# Varying an antibody against an enterococcal FeS cluster biogenesis protein

A tyrosine on a loop of the target sat among aromatic and small side chains of the antibody's heavy chain, offering both a ring to lean on and a hydroxyl for hydrogen bonding. The target was an FeS cluster biogenesis domain-containing protein from Enterococcus, and the binder was an antibody Fv. Every structure and binding outcome described here was computed, not measured.

Target sequence: MKLTLTPEAIEKLQTKMQKGDYILLDYEDATGPFVDSAASCQLYPSFRFLFVPGDFDQEKLAVYDHVHETPLGKVYMKSRSEMLLDEDVRVVVEPVYHALQLRSDSGILANNIEVRRINPADYEGKTNTTPGTC

Starting antibody: VH: QVQLVQSGAEVKKPGASVKVSCKASGYTFTNSYIHWVRQAPGQGLEWMGYILPKLGDTKYAQNFQDRVTMTRDTSISTAYMELSRLRSDDTAVYYCARVGPRFSSHPRLDYWGQGTTVTVSS VL: DIVMSQSPSSLSASVGDRVTITCKSSQSLFNSNYNKNFLAWYQQKPGKSPKLLIYWASSRQSGVPDRFSGSGSGTDFTLTISSLQPEDFATYYCQQTGILITFGQGTKLEIK

Here is the predicted structure of the unmutated complex.
Amino acid sequence: MKLTLTPEAIEKLQTKMQKGDYILLDYEDATGPFVDSAASCQLYPSFRFLFVPGDFDQEKLAVYDHVHETPLGKVYMKSRSEMLLDEDVRVVVEPVYHALQLRSDSGILANNIEVRRINPADYEGKTNTTPGTC
Amino acid sequence: QVQLVQSGAEVKKPGASVKVSCKASGYTFTNSYIHWVRQAPGQGLEWMGYILPKLGDTKYAQNFQDRVTMTRDTSISTAYMELSRLRSDDTAVYYCARVGPRFSSHPRLDYWGQGTTVTVSS
Amino acid sequence: DIVMSQSPSSLSASVGDRVTITCKSSQSLFNSNYNKNFLAWYQQKPGKSPKLLIYWASSRQSGVPDRFSGSGSGTDFTLTISSLQPEDFATYYCQQTGILITFGQGTKLEIK
Repeated sequence: MKLTLTPEAIEKLQTKMQKGDYILLDYEDATGPFVDSAASCQLYPSFRFLFVPGDFDQEKLAVYDHVHETPLGKVYMKSRSEMLLDEDVRVVVEPVYHALQLRSDSGILANNIEVRRINPADYEGKTNTTPGTC
Repeated sequence: QVQLVQSGAEVKKPGASVKVSCKASGYTFTNSYIHWVRQAPGQGLEWMGYILPKLGDTKYAQNFQDRVTMTRDTSISTAYMELSRLRSDDTAVYYCARVGPRFSSHPRLDYWGQGTTVTVSS
Repeated sequence: DIVMSQSPSSLSASVGDRVTITCKSSQSLFNSNYNKNFLAWYQQKPGKSPKLLIYWASSRQSGVPDRFSGSGSGTDFTLTISSLQPEDFATYYCQQTGILITFGQGTKLEIK
């Protein structure tokens, strides 16, 4: 899989990140350290950008095991989530509401991508979760 | 122009199975969910479940979990819903409906098939 | 499971009337990650497939006339038709997607 960011997407994401953050393109499949309690019961898993402070627990981030080099820096993904995407994926900004989208030759893959910076205190003491716990 | 075209009406006896097809056109089939919703005569809409055609992942409503199977054939852009151990209260119109894009945070069933009438009679 | 209740079950009205249909959920449909209420409204005419009218409680789907509007938040939602047209006589359903999918039981809008 190839991940490309448009200049507009880079600019939008840069406004939300801080220096030294890890950048995750996270599939909300109820796995890993950043699971909200209701996420596994939602109808659809979706993609979001997470910015994680550079001092976050590295062992908890191990699930993000595939990396893409971008002008923002390294963007980490769960390799399993890449199977759900296409060969060439672009991160773009849509013209009406300036929301982030994932696109490919198939069209829009994901709409209204959430962008969140992680507060490590909200996840202190938590362990990684696995799918199937609703 | 997005289109979902379903298979024709079926008449079944109690205890049999029915398999309804839903052929998609006008978009990339793997770029959406396909949901199945039924409607008994004079009744409201009842959600049955969905399939994500990209990998064949499914989720079923609890009351159908034991009897429904949703599949797809991506080479012909077609989704299938099979309901087994039919009983008379399974008589309904069965709809397929699309939710796009592939990873939507808000499911809106924006395109619907024409419906397939399934009659279960003794 | 989220239970959806619509009110009224049916009503009669005349062309030109203002009509209000309500939908109440057993749990909040507000999603703080998206800052949106996960509620939609559908119209269904006899013998036809349902048609999406409103999503996110208040956003009109493309091609839906502006006489249709949605409002509300949390657990209480309203579909309003500001001036009924002959083609608006139908059954209306609300739908939640906060936990799986549940439809309301429907509100049948008939010609007086």

Antibody residues carry H: for the heavy chain or L: for the light chain and are numbered sequentially along each. Residues without a prefix, such as that tyrosine, Tyr44, belong to the target. Each candidate was made from, and compared with, the best design so far, called the baseline.

## 1. H:p.Asn31Gln/H:p.Tyr33Ile/H:p.Arg102Leu

In CDR-H1, H:Asn31 hydrogen-bonded to the backbone of Ser106 and Ile108, and H:Tyr33 leaned on Tyr44. In CDR-H3, H:Arg102 formed a salt bridge with Asp86 and hydrogen bonds to the backbone of Leu84 and Leu109.

Together, the changes were predicted to diminish binding and were dropped. The antibody could not be placed reliably. Leucine cannot form a salt bridge, which may have mattered, but no single change could be blamed.

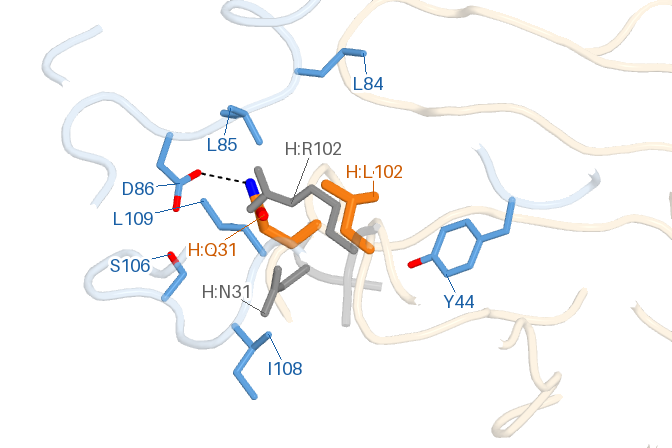
H:p.Arg102Leu and H:p.Asn31Gln, with old side chains gray, new ones orange, and target residues including Asp86, Ser106 and Ile108 blue. Throughout, dashed lines are the polar contacts of just the one model drawn; a bond that most other predictions lack is treated as absent in the text.

## 2. H:p.Leu55Asp/H:p.Phe103His/L:p.Asn31Leu

H:Leu55 in CDR-H2 rested on Leu84. H:Phe103 in CDR-H3 nestled among Tyr27, Phe47, Leu84, Leu85, Leu109 and Ala110, while L:Asn31 in CDR-L1 only grazed Gln42.

This candidate was a poorer predicted binder, with no dependable binding geometry, so the baseline stood. Putting polar groups against a largely hydrophobic surface was a plausible cause, though the changes were not tested separately.

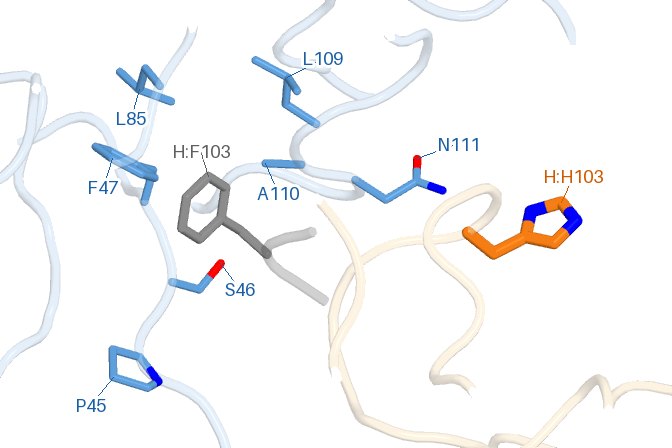
H:p.Phe103His, laid onto the baseline's pose, with Phe47, Leu85, Leu109 and Ala110.

## 3. H:p.Lys54Glu/L:p.Asn31Gly/L:p.Tyr34Ala

H:Lys54 in CDR-H2 lay against Leu84 and paired its charge with Asp86. In CDR-L1, L:Asn31 brushed Gln42, and L:Tyr34 skimmed Ser46, Asn112 and Glu114.

By the model, the candidate was less likely to bind, and it was set aside. Its position on the target was uncertain. Glutamate may have been repelled by Asp86, although trimming the light-chain side chains could also have contributed.

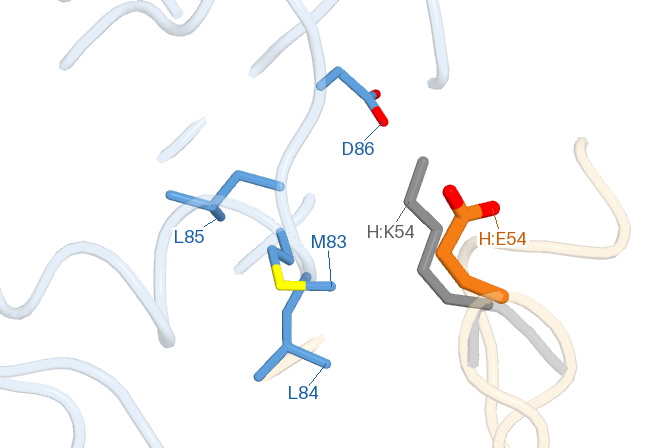
H:p.Lys54Glu, superimposed on the baseline's pose, with Met83, Leu84, Leu85 and Asp86.

## 4. L:p.Gly98Lys

L:Gly98 in CDR-L3, which made only glancing contact with Gln42, received a long, positively charged side chain.

Predicted binding was essentially unchanged, and the baseline was retained. The lysine merely brushed Gln42 and Leu43, suggesting that it found room but no useful partner.

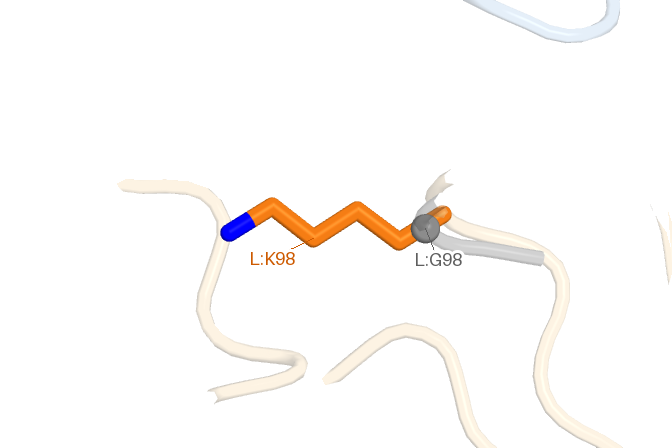
L:p.Gly98Lys, with no target residue near enough to be drawn.

## 5. H:p.Val99Leu

H:Val99 in CDR-H3 sat against Tyr44. Leucine kept the hydrophobic character but added a carbon and moved the branch point outward.

The change was predicted to destabilize the complex, so valine stayed. No trustworthy arrangement emerged to show why, but the space beside Tyr44 may have been too tight for leucine.

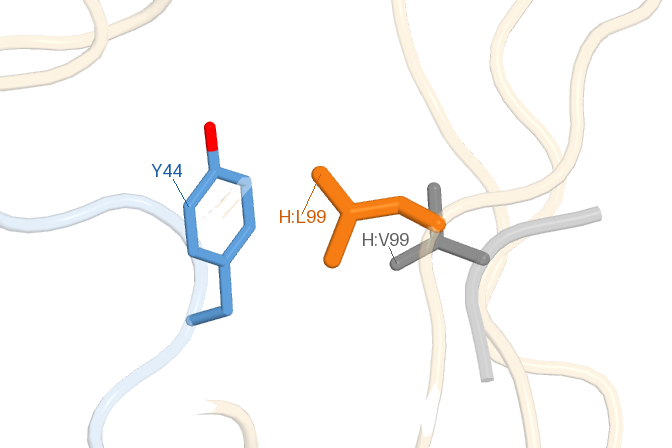
H:p.Val99Leu beside Tyr44.

## 6. H:p.Leu52Ile/H:p.Arg102Thr/L:p.Thr97Ile

H:Leu52 in CDR-H2 scarcely reached Leu84, and L:Thr97 in CDR-L3 had no consistent target contact. H:Arg102 engaged Leu84, Asp86 and Leu109.

The result was a poorer predicted binder that could not be positioned with confidence, and it was discarded. As in candidate 1, losing the arginine's charge was a reasonable suspect, but accompanying changes again prevented a firm conclusion.

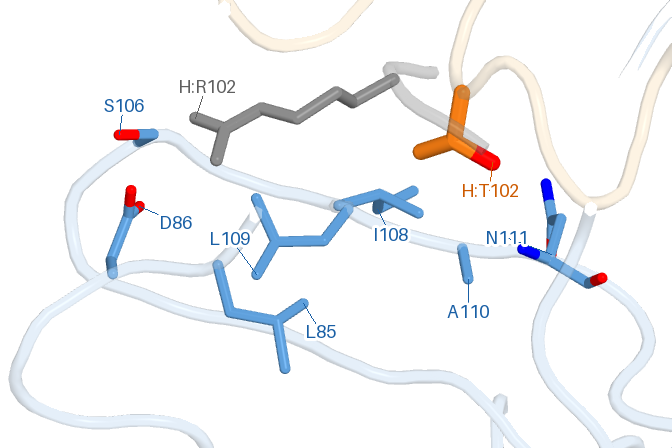
H:p.Arg102Thr, overlaid on the baseline's pose, with Asp86, Ser106, Ile108 and Leu109.

## 7. H:p.Pro101Leu

H:Pro101 in CDR-H3 lay along the target loop formed by Ile108, Leu109 and Ala110. Leucine offered a longer nonpolar side chain and a freer backbone.

This change was predicted to boost binding greatly, and the candidate became the baseline. Leucine settled against Ile108, and H:Arg102 gained a hydrogen bond to Ser106. Meanwhile, H:Asn31 lost its bond to the Ile108 backbone, and H:Val99 lost its contact with Tyr44. The contacts alone did not explain so large an effect, though leucine may have fitted Ile108 more snugly.

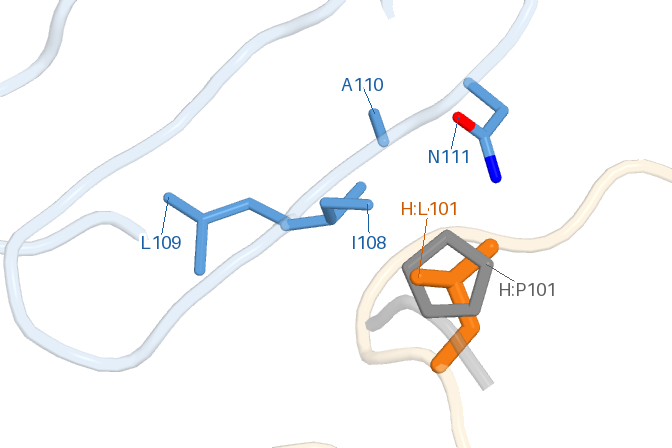
H:p.Pro101Leu with Ile108, Leu109, Ala110 and Asn111.

## 8. H:p.Tyr50Asn

H:Tyr50 in CDR-H2 pressed against Leu43 and Tyr44 and hydrogen-bonded to the Leu43 backbone.

With asparagine there, the model judged the antibody less likely to bind, and tyrosine was kept. The shorter side chain hardly reached either residue and lost the hydrogen bond. Other contacts rearranged, with H:Pro107 leaving Leu43 and H:Lys59 meeting it. Asparagine probably lacked both the reach and the broad surface of the ring.

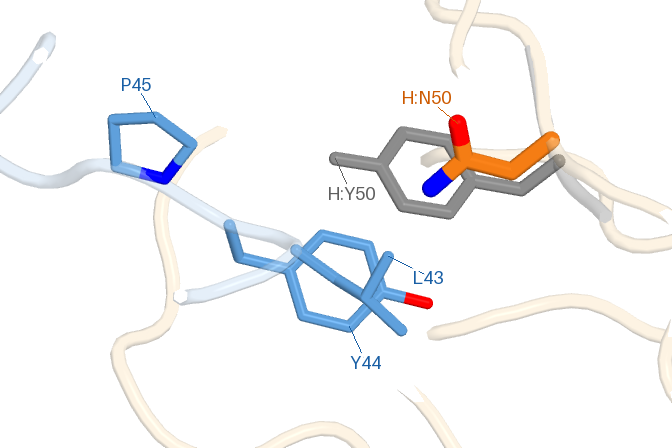
H:p.Tyr50Asn with Leu43, Tyr44 and Pro45.

## 9. H:p.Tyr33Phe/H:p.Ser104Pro/L:p.Asn35Met

H:Tyr33 and the CDR-H3 residue H:Ser104 both bordered Tyr44. L:Asn35 in CDR-L1 made no lasting contact with the target.

The combination was a better predicted binder, and all three changes entered the baseline. Phenylalanine and proline still lay against Tyr44, and methionine found no steady partner. These contacts did not reveal which change had helped.

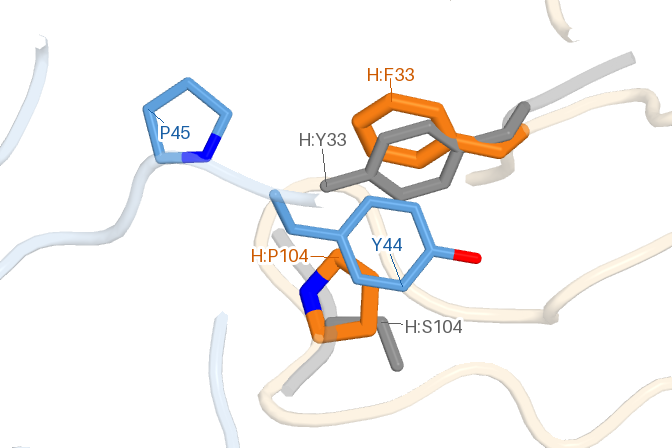
H:p.Tyr33Phe and H:p.Ser104Pro with Tyr44 and Pro45.

## 10. H:p.Tyr50Lys

H:Tyr50, still touching Leu43 and Tyr44 and bonded to the Leu43 backbone, was exchanged for a flexible, charged residue.

Lysine was predicted to diminish binding and was not carried forward. It preserved the hydrogen bond and the contact with Leu43 but no longer covered Tyr44. Elsewhere, hydrogen bonds from H:Asn31 to Ser106 and from H:Lys59 to the Gln42 backbone disappeared. Taken with candidate 8, this suggested that the position needed the aromatic ring, and that hydrogen bonding alone was insufficient.

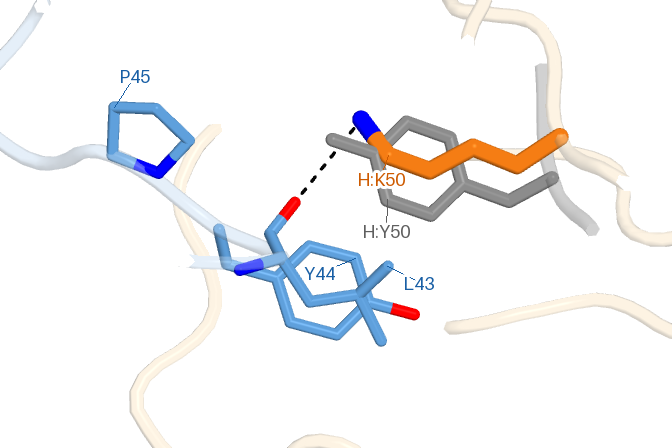
H:p.Tyr50Lys with Leu43, Tyr44 and Pro45.

## 11. H:p.Pro104Ser

H:Pro104, resting on Tyr44, was returned to serine while the other changes from candidate 9 remained.

The reversal was predicted to destabilize the complex severely, so proline stayed. Serine still touched Tyr44, and H:His35 even gained contact with Leu43, so lost contacts were no explanation. The comparison did isolate proline's contribution. Its ring restricts the backbone and may have held CDR-H3 in a shape suited to the target.

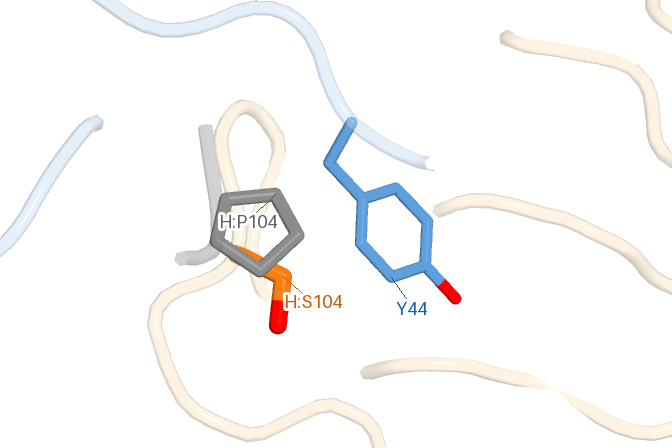
H:p.Pro104Ser beside Tyr44.

## 12. H:p.Phe33Tyr

H:Phe33, which leaned on Tyr44, regained the hydroxyl removed in candidate 9.

Restoring it was predicted to stabilize the complex, and this candidate became the baseline. Tyrosine kept the contact with Tyr44, while H:Phe103 additionally reached the target's Leu102. No hydrogen bond from the hydroxyl to the target appeared, so the benefit may have been indirect. A favorable group of changes had evidently carried an unfavorable member.

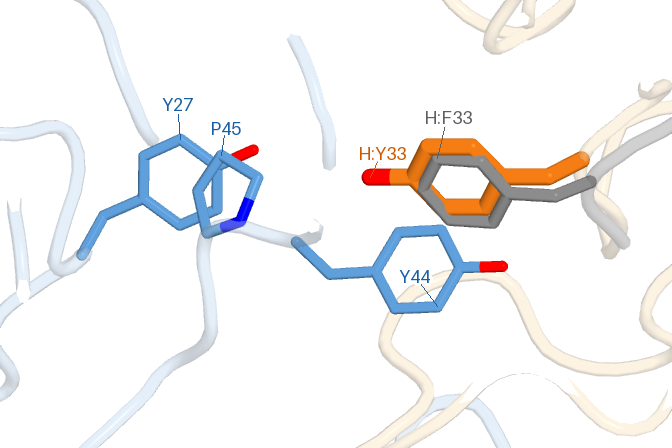
H:p.Phe33Tyr with Tyr27, Tyr44 and Pro45.

## 13. H:p.Pro104Ile

H:Pro104, next to Tyr44, was replaced by isoleucine, which is also nonpolar but is bulkier and lacks the ring.

The candidate was less likely to bind, by the model, and the baseline held. Isoleucine touched Tyr44, but the antibody shifted on the target. H:Lys54 met Met83 and lost its salt bridge with Asp86, H:Leu55 reached Arg80, and H:Asn31 lost its hydrogen bonds to Ser106. Since neither serine nor isoleucine matched proline, backbone shape probably mattered more here than hydrophobicity alone.

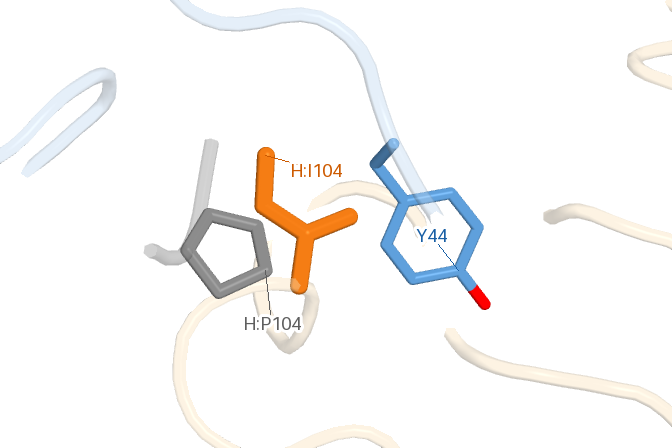
H:p.Pro104Ile beside Tyr44.

## 14. H:p.Leu101Arg

H:Leu101, which in this baseline lay against Ile108 and Asn111, was changed to arginine.

A far poorer predicted binder resulted, and leucine was retained. Arginine made no stable target contact. The bonds from H:Asn31 to Ser106 and the salt bridge from H:Lys54 to Asp86 vanished, although CDR-H2 picked up contacts with Arg80 and Ser40. A long, charged side chain probably suited the nonpolar surface of Ile108 badly, unsettling other parts of the interface.

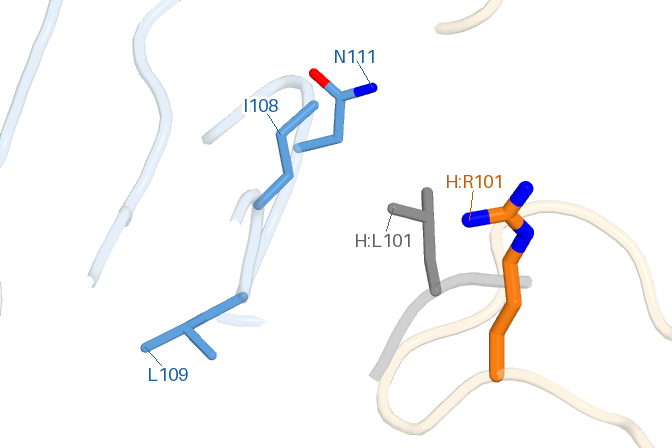
H:p.Leu101Arg with Ile108, Leu109 and Asn111.

## The resulting design

Candidate 12 was the best overall, differing from the start by H:p.Pro101Leu/H:p.Ser104Pro/L:p.Asn35Met. It was a far better predicted binder than the starting antibody, and its interface was modelled with confidence. The light-chain methionine was never tested alone, so its contribution remained unknown.

Final antibody: VH: QVQLVQSGAEVKKPGASVKVSCKASGYTFTNSYIHWVRQAPGQGLEWMGYILPKLGDTKYAQNFQDRVTMTRDTSISTAYMELSRLRSDDTAVYYCARVGLRFPSHPRLDYWGQGTTVTVSS VL: DIVMSQSPSSLSASVGDRVTITCKSSQSLFNSNYMKNFLAWYQQKPGKSPKLLIYWASSRQSGVPDRFSGSGSGTDFTLTISSLQPEDFATYYCQQTGILITFGQGTKLEIK

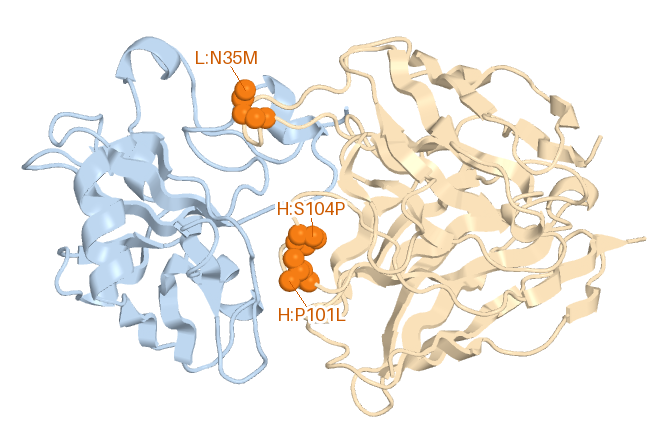
The whole final complex, with the target pale blue, the antibody pale orange, and side chains that differ from the start shown as orange spheres.

## What this target wanted from a binder

Around Leu43 and Tyr44, the predictions favored the aromatic rings of H:Tyr33 and H:Tyr50, the compact H:Val99 and the rigid H:Pro104. H:His35, H:Trp47, H:Pro107 and L:Ile101 completed that surface but were not varied. Against Ile108, the nonpolar H:Leu101 was strongly preferred to proline or arginine.

The favored design also kept H:Phe103 in the hydrophobic pocket lined by Tyr27, Phe47 and Leu109, H:Leu55 on Met83 and Leu84, the positive charges of H:Lys54 and H:Arg102 beside Asp86, and H:Asn31 hydrogen-bonded to Ser106. Support for these was less direct, because they were changed only in groups.

The predictions argued against removing the ring at H:Tyr50, enlarging H:Val99, putting arginine in place of H:Leu101 or loosening the backbone at H:Pro104. More tentatively, they disfavored polar groups on the hydrophobic patch and any loss of positive charge near Asp86.